The starting design was a 92-residue helical minibinder, modelled with its first two helices lying against the PTS lactose/cellobiose transporter subunit IIA from Lentilactobacillus. All structures and binding outcomes here were computational predictions, and none came from an experiment.

Target sequence: MTDDQLNQISMQMLTCSGNAKKILSEVMNDMNSGEGENNLDSKMVVAHQWLVKAHKYQNKVIAEAESIHYSVLFTHAQDTLMNTETIEFIIKKFIPLLRNAK

Starting binder: SLLREVGEFLTALANRVDEFASRNSDPGRIAENLDDHFADARSFLRRAHAHSRDPRRRRIIEEVYDEVAAAFGTGDPARVVAALRRIAGRFL

Co-folded model of the target and the binder:
Amino acid sequence: MTDDQLNQISMQMLTCSGNAKKILSEVMNDMNSGEGENNLDSKMVVAHQWLVKAHKYQNKVIAEAESIHYSVLFTHAQDTLMNTETIEFIIKKFIPLLRNAK
Amino acid sequence: SLLREVGEFLTALANRVDEFASRNSDPGRIAENLDDHFADARSFLRRAHAHSRDPRRRRIIEEVYDEVAAAFGTGDPARVVAALRRIAGRFL
């Protein structure tokens, strides 16, 4: 894997993670406002699909791990992906809590 | 190289800010988006700085951080995008 290929994959991971995080933020906003309540589950599915796509990109790098140099950009992309998964986990726990609090 | 990685990161960041601002007009949503993206840039630039052992490269990354922080401090997504693309162009 070339440095250019690694940078490209890292950018795709960041884009996919960013798309998921944006949707997860929308879910939180919708729960707070009460608007879009009917679409929360479908938004959570779409956010998860973005995270699955990000993991597919990461797997391409891991499969060639012996041939790559340490990359600050890829490391940042991995951290961003893990952080977004944590956000997904937390929001999944909050959805029923916020629904019950109304 | 590390500085090329910085340039590519800032380009992608500019594209994400530009896309969000083109689809959203609410000042509160835009401000939140800018805060999120600045936090992302700060995290990346801190790691790049910590990884660099060359004093000249470290100084360059510090200058990039200051310019990025100033751009986000304007609160204007168009000015942020223009600045990020200009800064990135130094390394691409």

Binder helix 1 ran from the target's Asp4 past Met11 to Lys22. Both helices gathered around the target's Val72, Leu73 and His76, with helix 2 also reaching its Tyr70 and Asp79. Each variant was built on the running best, initially this design, and compared with it.

## Variant 1: p.Arg4Pro

Adding p.Arg4Pro to the binder was predicted to make binding far weaker. Arg4, in binder helix 1, had formed a salt bridge with target Asp4, and the variant could not be placed reliably on the target. Proline removes the charge and lacks a backbone NH, so it may have cost both the ion pair and local helix geometry. It was dropped.

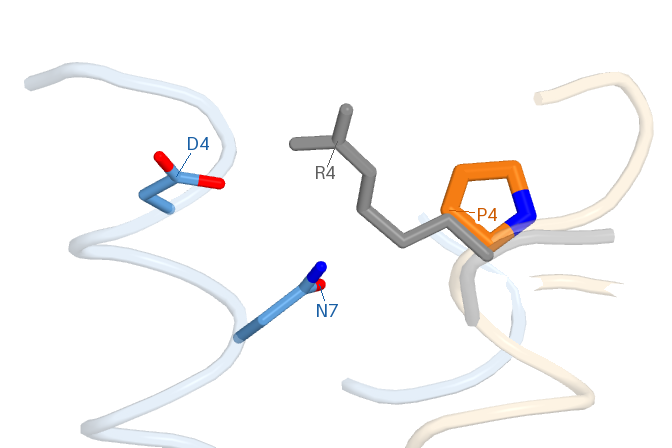
Close-up of p.Arg4Pro, with the old side chain gray, the new one orange, and target Asp4 and Asn7 blue. Here and below, any dashes link polar atoms that lie close in one sampled model; the discussion ignores those that don't recur across predictions.

## Variant 2: p.Leu2Val and p.Ala48Ser

For p.Leu2Val with p.Ala48Ser, the model indicated impaired binding. Binder Leu2 in helix 1 had rested against target Val72, which Ala48 in helix 2 only grazed. No dependable pose emerged afterwards. Shortening one side chain and making the other polar might have spoiled the valine's nonpolar surroundings, but the effects could not be separated. Neither was kept.

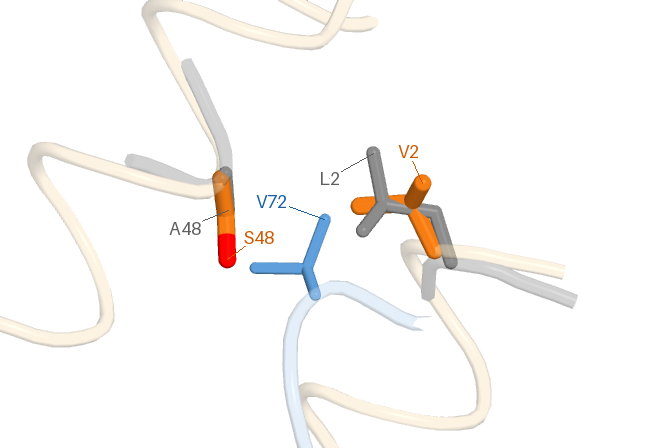
Binder p.Leu2Val and p.Ala48Ser with target Val72.

## Variant 3: p.Glu5Arg and p.Arg47Asp

Under p.Glu5Arg and p.Arg47Asp, the predicted interface became far weaker. Binder Glu5 in helix 1 had hydrogen-bonded to target Ser71 and the backbone of Val72 and Leu73. Binder Arg47 in helix 2 had lain against target Val72 and Thr75 while pairing with Asp79. Reversing both charges probably upset these polar matches, though the new pose was too uncertain to read. The pair was discarded.

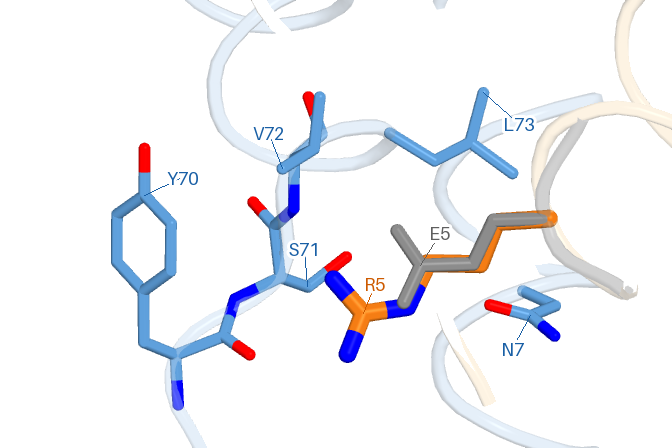
Binder p.Glu5Arg, overlaid on the earlier design's pose, with target Asn7 and Tyr70 through Leu73.

## Variant 4: p.Asp40Asn

Against the target, p.Asp40Asn made for an essentially unchanged binder in the prediction. In helix 2, Asp40's hydrogen bond to target His76 faded to a marginal contact with asparagine. Elsewhere, binder Arg16 gained hydrogen bonds to target Asn19 and the Gly18 backbone, which may have compensated. The running best kept Asp40.

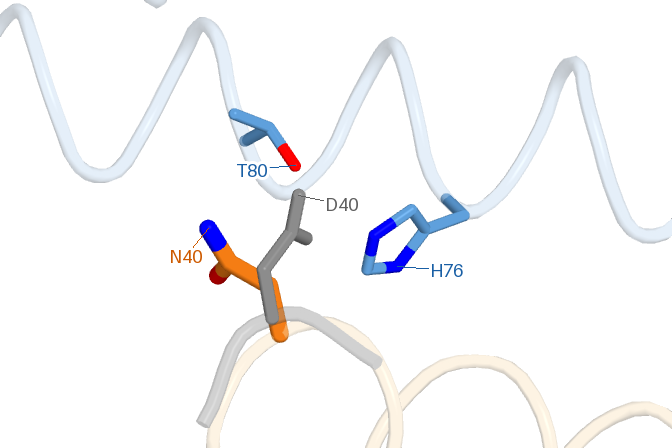
Binder p.Asp40Asn with target His76 and Thr80.

## Variant 5: p.Glu8Asn and p.Arg16Gln

Adding p.Glu8Asn and p.Arg16Gln to helix 1 was predicted to make binding far tighter. Binder Glu8 had touched target Asn7 while sitting near the likewise negative Asp4. Asn8 kept the Asn7 contact and also met target Met11, as did binder Thr11. Binder Arg16 had only skimmed target Leu14 and Gly18, whereas Gln16 made a backbone hydrogen bond with target Lys22. Binder Phe9 lost contact with target Leu14.

Relief of charge repulsion was a plausible explanation, but neither mutation was tested alone. Both entered the running best.

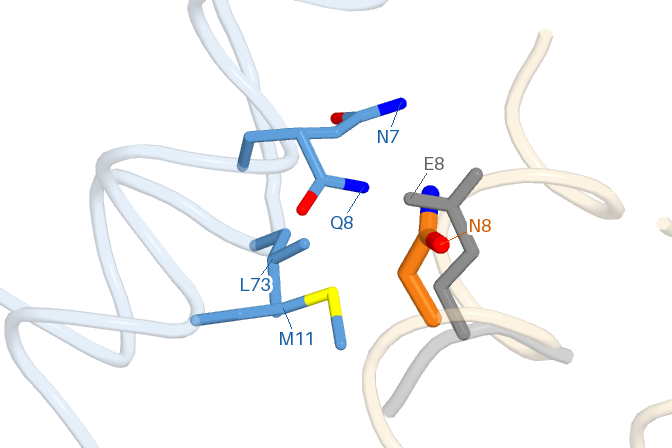
Binder p.Glu8Asn with target Asn7, Gln8, Met11 and Leu73.

## Variant 6: p.Arg23Glu

For p.Arg23Glu, the model indicated improved binding. Arg23, near the end of binder helix 1, had no consistent partner on the target. Glu23 formed a salt bridge with target Lys22, while binder Gln16 lost its bond to that residue. Offering the lysine an opposite charge apparently outweighed the loss, and the mutation was carried forward.

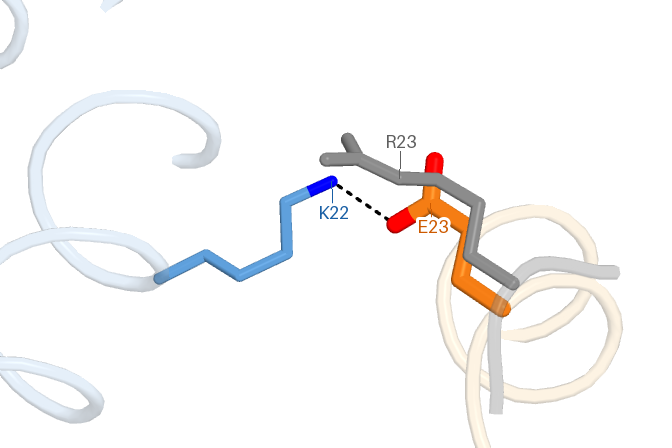
Binder p.Arg23Glu with target Lys22.

## Variant 7: p.His51Tyr

Under p.His51Tyr, the modelled interface became neither appreciably stronger nor weaker. Both rings at this helix 2 position leaned on target Tyr70 and Val72, suggesting that histidine already supplied the useful surface. His51 stayed.

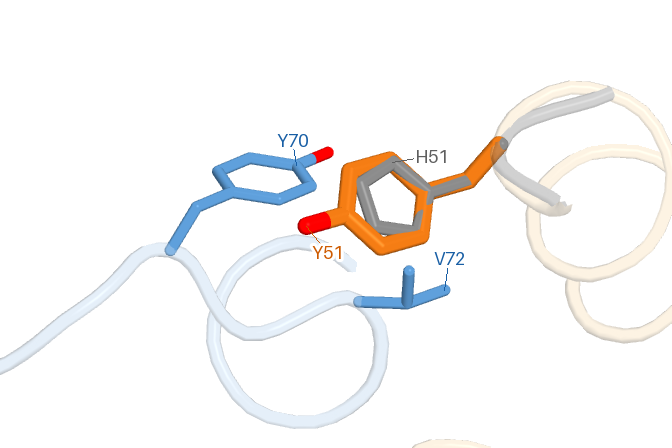
Binder p.His51Tyr with target Tyr70 and Val72.

## Variant 8: p.Ala12Val

Against the target, p.Ala12Val made for a better predicted binder. Both alanine and valine at this helix 1 position contacted target Met11, but valine's extra methyl groups probably fitted the flexible, nonpolar methionine more fully. Binder Gln16 also gained a hydrogen bond to the target's Leu14 backbone, while binder Asn8 lost touch with target Asn7. Val12 joined the running best.

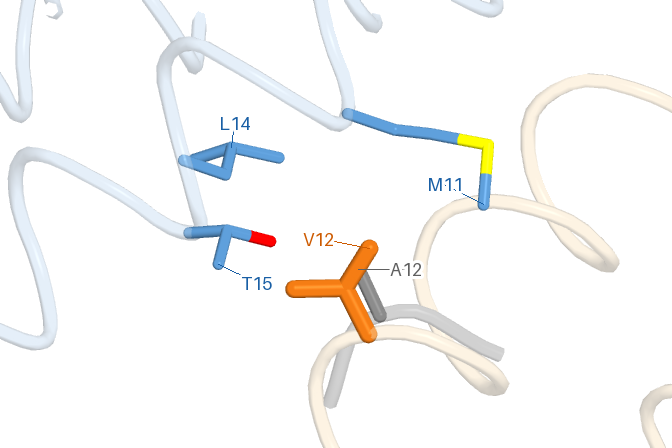
Binder p.Ala12Val with target Met11, Leu14 and Thr15.

## Variant 9: p.Phe9Ser

Introducing p.Phe9Ser was expected to weaken binding. The Phe9 ring on binder helix 1 had covered target Leu73 and His76, whereas serine scarcely reached Leu73. A small polar group presumably left that patch poorly filled, and Phe9 was retained.

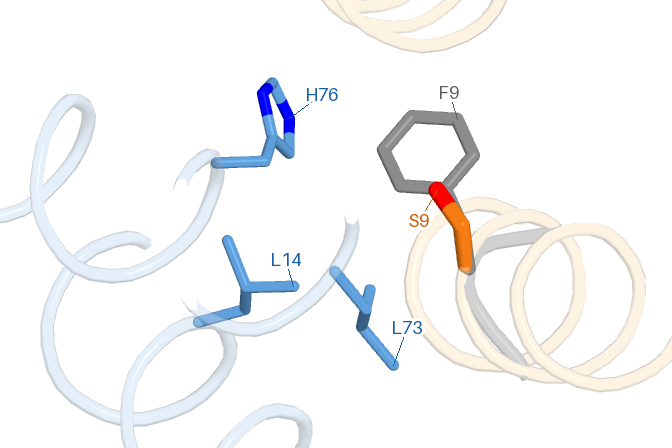
Binder p.Phe9Ser with target Leu14, Leu73 and His76.

## Variant 10: p.Glu5Met

For p.Glu5Met, the model indicated severely impaired binding. Methionine still lay against target Ser71, Val72 and Leu73, but made none of glutamate's hydrogen bonds, and binder Phe9 lost its Leu73 contact. The target passes from loop into helix here, and exposed backbone NH groups at a helix start suit a carboxylate. Nonpolar contact seemed unable to replace that interaction, so Glu5 remained.

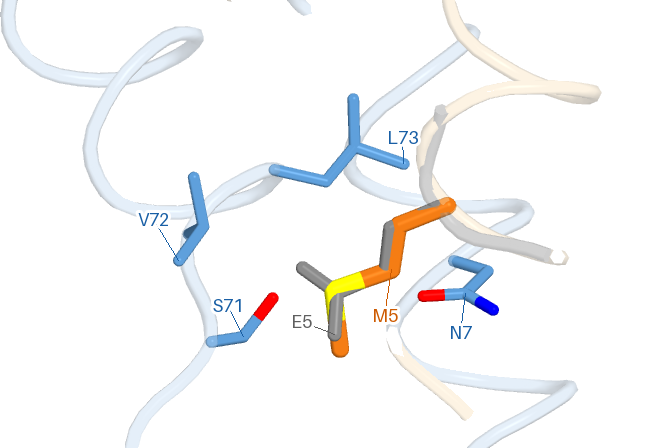
Binder p.Glu5Met with target Asn7, Ser71, Val72 and Leu73.

## Variant 11: p.Asn8Leu and p.Ser43Gln

Under p.Asn8Leu and p.Ser43Gln, computed interface strength stayed about the same. Binder Leu8 reached target Asn7 and Leu73 as well as Met11, and Gln43 in helix 2 settled against target His76, which serine had only brushed. However, binder Phe9 lost target Leu73 and binder Thr11 lost target Met11. Gains and losses may have cancelled, and neither mutation was adopted.

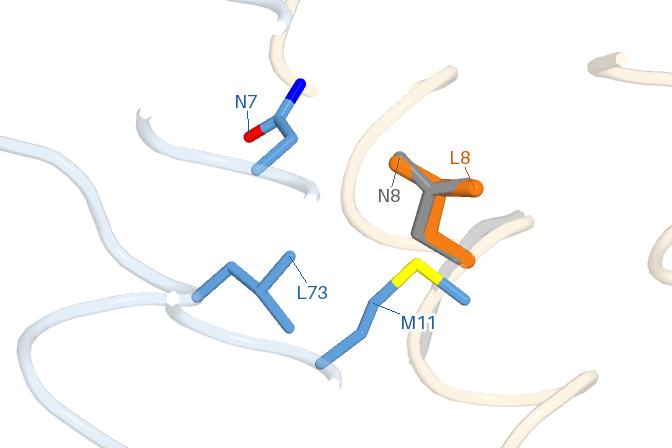
Binder p.Asn8Leu, from the paired variant, with target Asn7, Met11 and Leu73.

## Variant 12: p.Asn8Leu

On its own, p.Asn8Leu made for a binder of roughly unchanged predicted affinity. The same contacts shifted around binder position 8, so leucine seemed to take over target surface from its neighbours Phe9 and Thr11. The comparison also suggested that Gln43 had added little. Asn8 stayed.

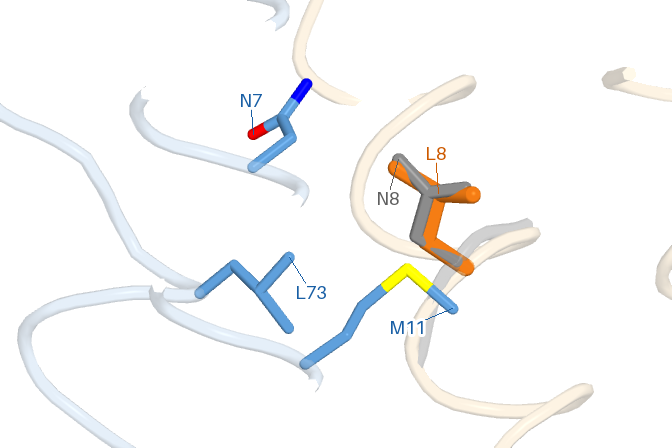
Binder p.Asn8Leu with target Asn7, Met11 and Leu73.

## Variant 13: p.Glu5Ala and p.Asn8Gln

Adding p.Glu5Ala and p.Asn8Gln was predicted to make binding weaker. Binder Ala5 lost glutamate's hydrogen bonds and hardly reached target Asn7 and Leu73. Binder Gln8 hydrogen-bonded to Asn7 and kept the contact with target Met11, though binder Thr11 lost its own. The missing carboxylate was the likelier cause, given p.Glu5Met, but this pair did not isolate it. Both were dropped.

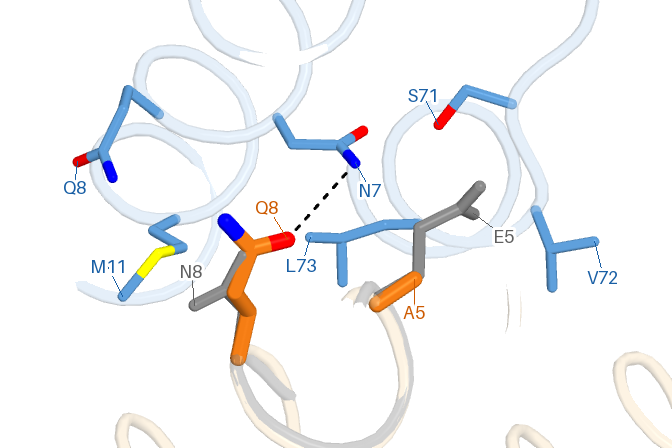
Binder p.Glu5Ala and p.Asn8Gln with target Asn7, Met11 and Ser71 through Leu73.

## Variant 14: p.Arg47Lys

For p.Arg47Lys, the model indicated essentially unaltered binding. Lysine gave up arginine's contacts with target Val72 and Thr75, gained a hydrogen bond to His76, and preserved the Asp79 salt bridge. Positive charge therefore seemed more important than exact shape. The running best kept Arg47.

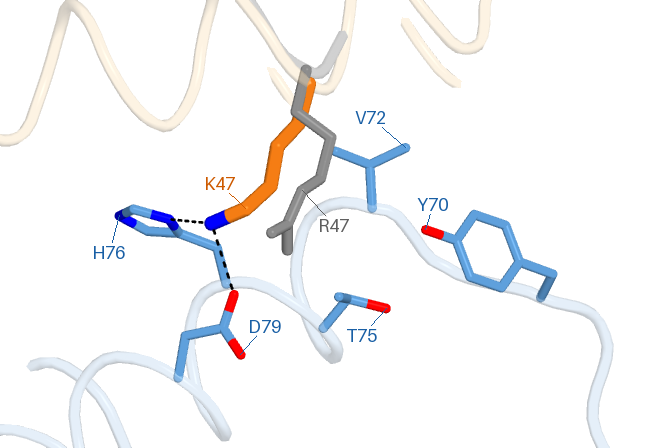
Binder p.Arg47Lys with target Val72, Thr75, His76 and Asp79.

## Variant 15: p.Arg4Tyr and p.Glu5Phe

Under p.Arg4Tyr and p.Glu5Phe, the predicted interface became much weaker. Binder Tyr4 only grazed target Asp4 and Asn7, with no salt bridge. Binder Phe5 touched target Asn7, Ser71, Val72 and Leu73 without hydrogen bonding. Binder Thr11 and His51 also lost target Met11 and Val72, respectively. The rings probably left polar partners unsatisfied, and neither was kept.

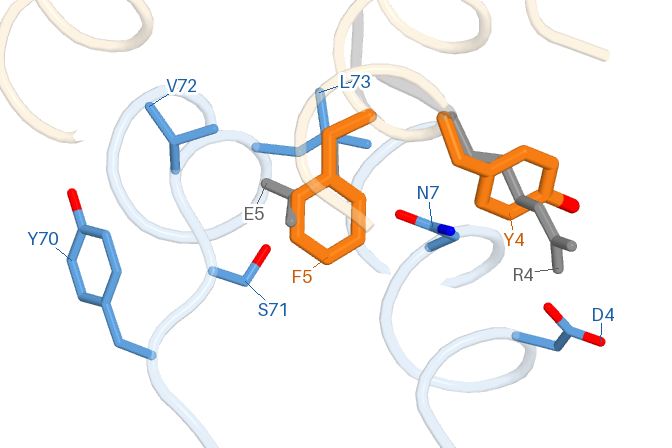
Binder p.Arg4Tyr and p.Glu5Phe with target Asp4, Asn7 and Tyr70 through Leu73.

## Variant 16: p.Glu5Trp and p.Glu19Gln

Against the target, p.Glu5Trp with p.Glu19Gln made for a far worse predicted binder. Tryptophan rested on target Val72 and Leu73 without glutamate's hydrogen bonds, and binder Leu2 lost Val72. Farther along helix 1, Glu19 had formed a salt bridge with target Lys22 in the running best, whereas Gln19 only skimmed target Asn19 and Lys22. Either lost carboxylate could have contributed, and both glutamates were retained.

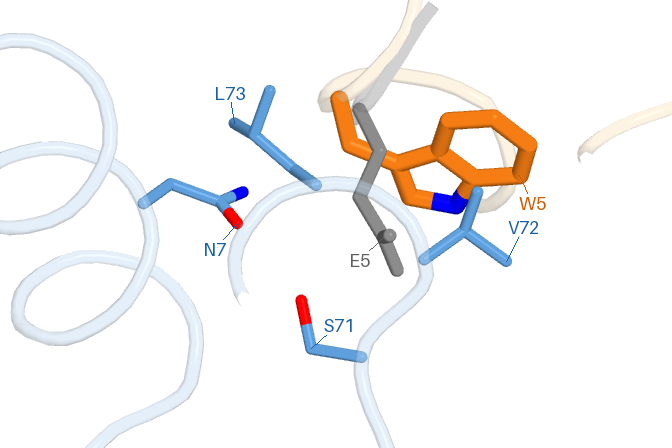
Binder p.Glu5Trp with target Asn7, Ser71, Val72 and Leu73.

## Variant 17: p.Ala48Trp

Adding p.Ala48Trp to helix 2 was predicted to weaken binding. Tryptophan made fuller contact with target Val72 than alanine had, while binder Thr11 lost target Met11. These contacts did not clearly explain the result, although the bulky ring may have shifted how the binder sat. Ala48 stayed.

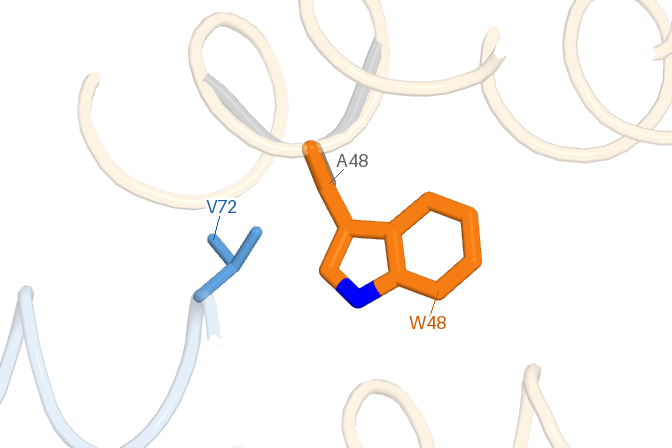
Binder p.Ala48Trp with target Val72.

## The best design and what the target favored

Variant 8 ranked best overall, carrying p.Glu8Asn, p.Ala12Val, p.Arg16Gln and p.Arg23Glu. Its predicted binding was far better than the starting design's, and its interface was modelled with confidence.

Final binder: SLLREVGNFLTVLANQVDEFASENSDPGRIAENLDDHFADARSFLRRAHAHSRDPRRRRIIEEVYDEVAAAFGTGDPARVVAALRRIAGRFL

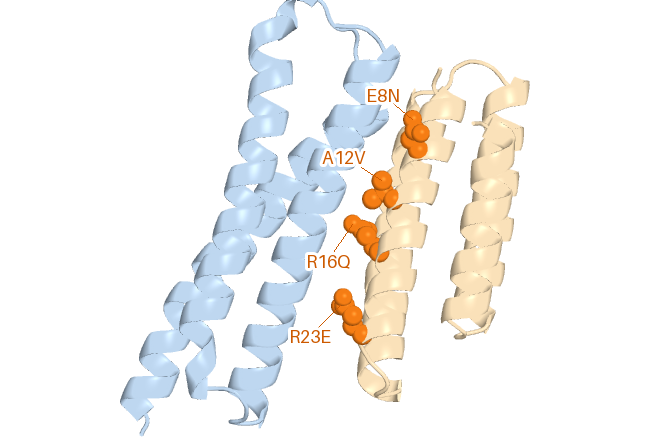
The final complex, with the target pale blue, the binder pale orange, and side chains that differ from the start as orange spheres.

The predictions most clearly favored glutamate at binder position 5, hydrogen-bonded to target Ser71 and the Val72 and Leu73 backbone. Nearby, they preferred phenylalanine to serine at position 9. Binder Leu2, Phe44 and His51 completed the cover around target Val72, although Phe44 was never varied. Facing target Met11, the preferred design had valine at 12 and a neutral residue at 8, with asparagine and leucine performing alike.

The favored charges complemented the target: binder Arg4 opposite Asp4, arginine or lysine at 47 opposite Asp79, and glutamates at 19 and 23 opposite Lys22. Binder positions 40 and 51 tolerated conservative changes. The predictions argued against replacing Glu5, putting proline at 4 or tryptophan at 48, and probably against placing like charges near target Asp4 or Lys22.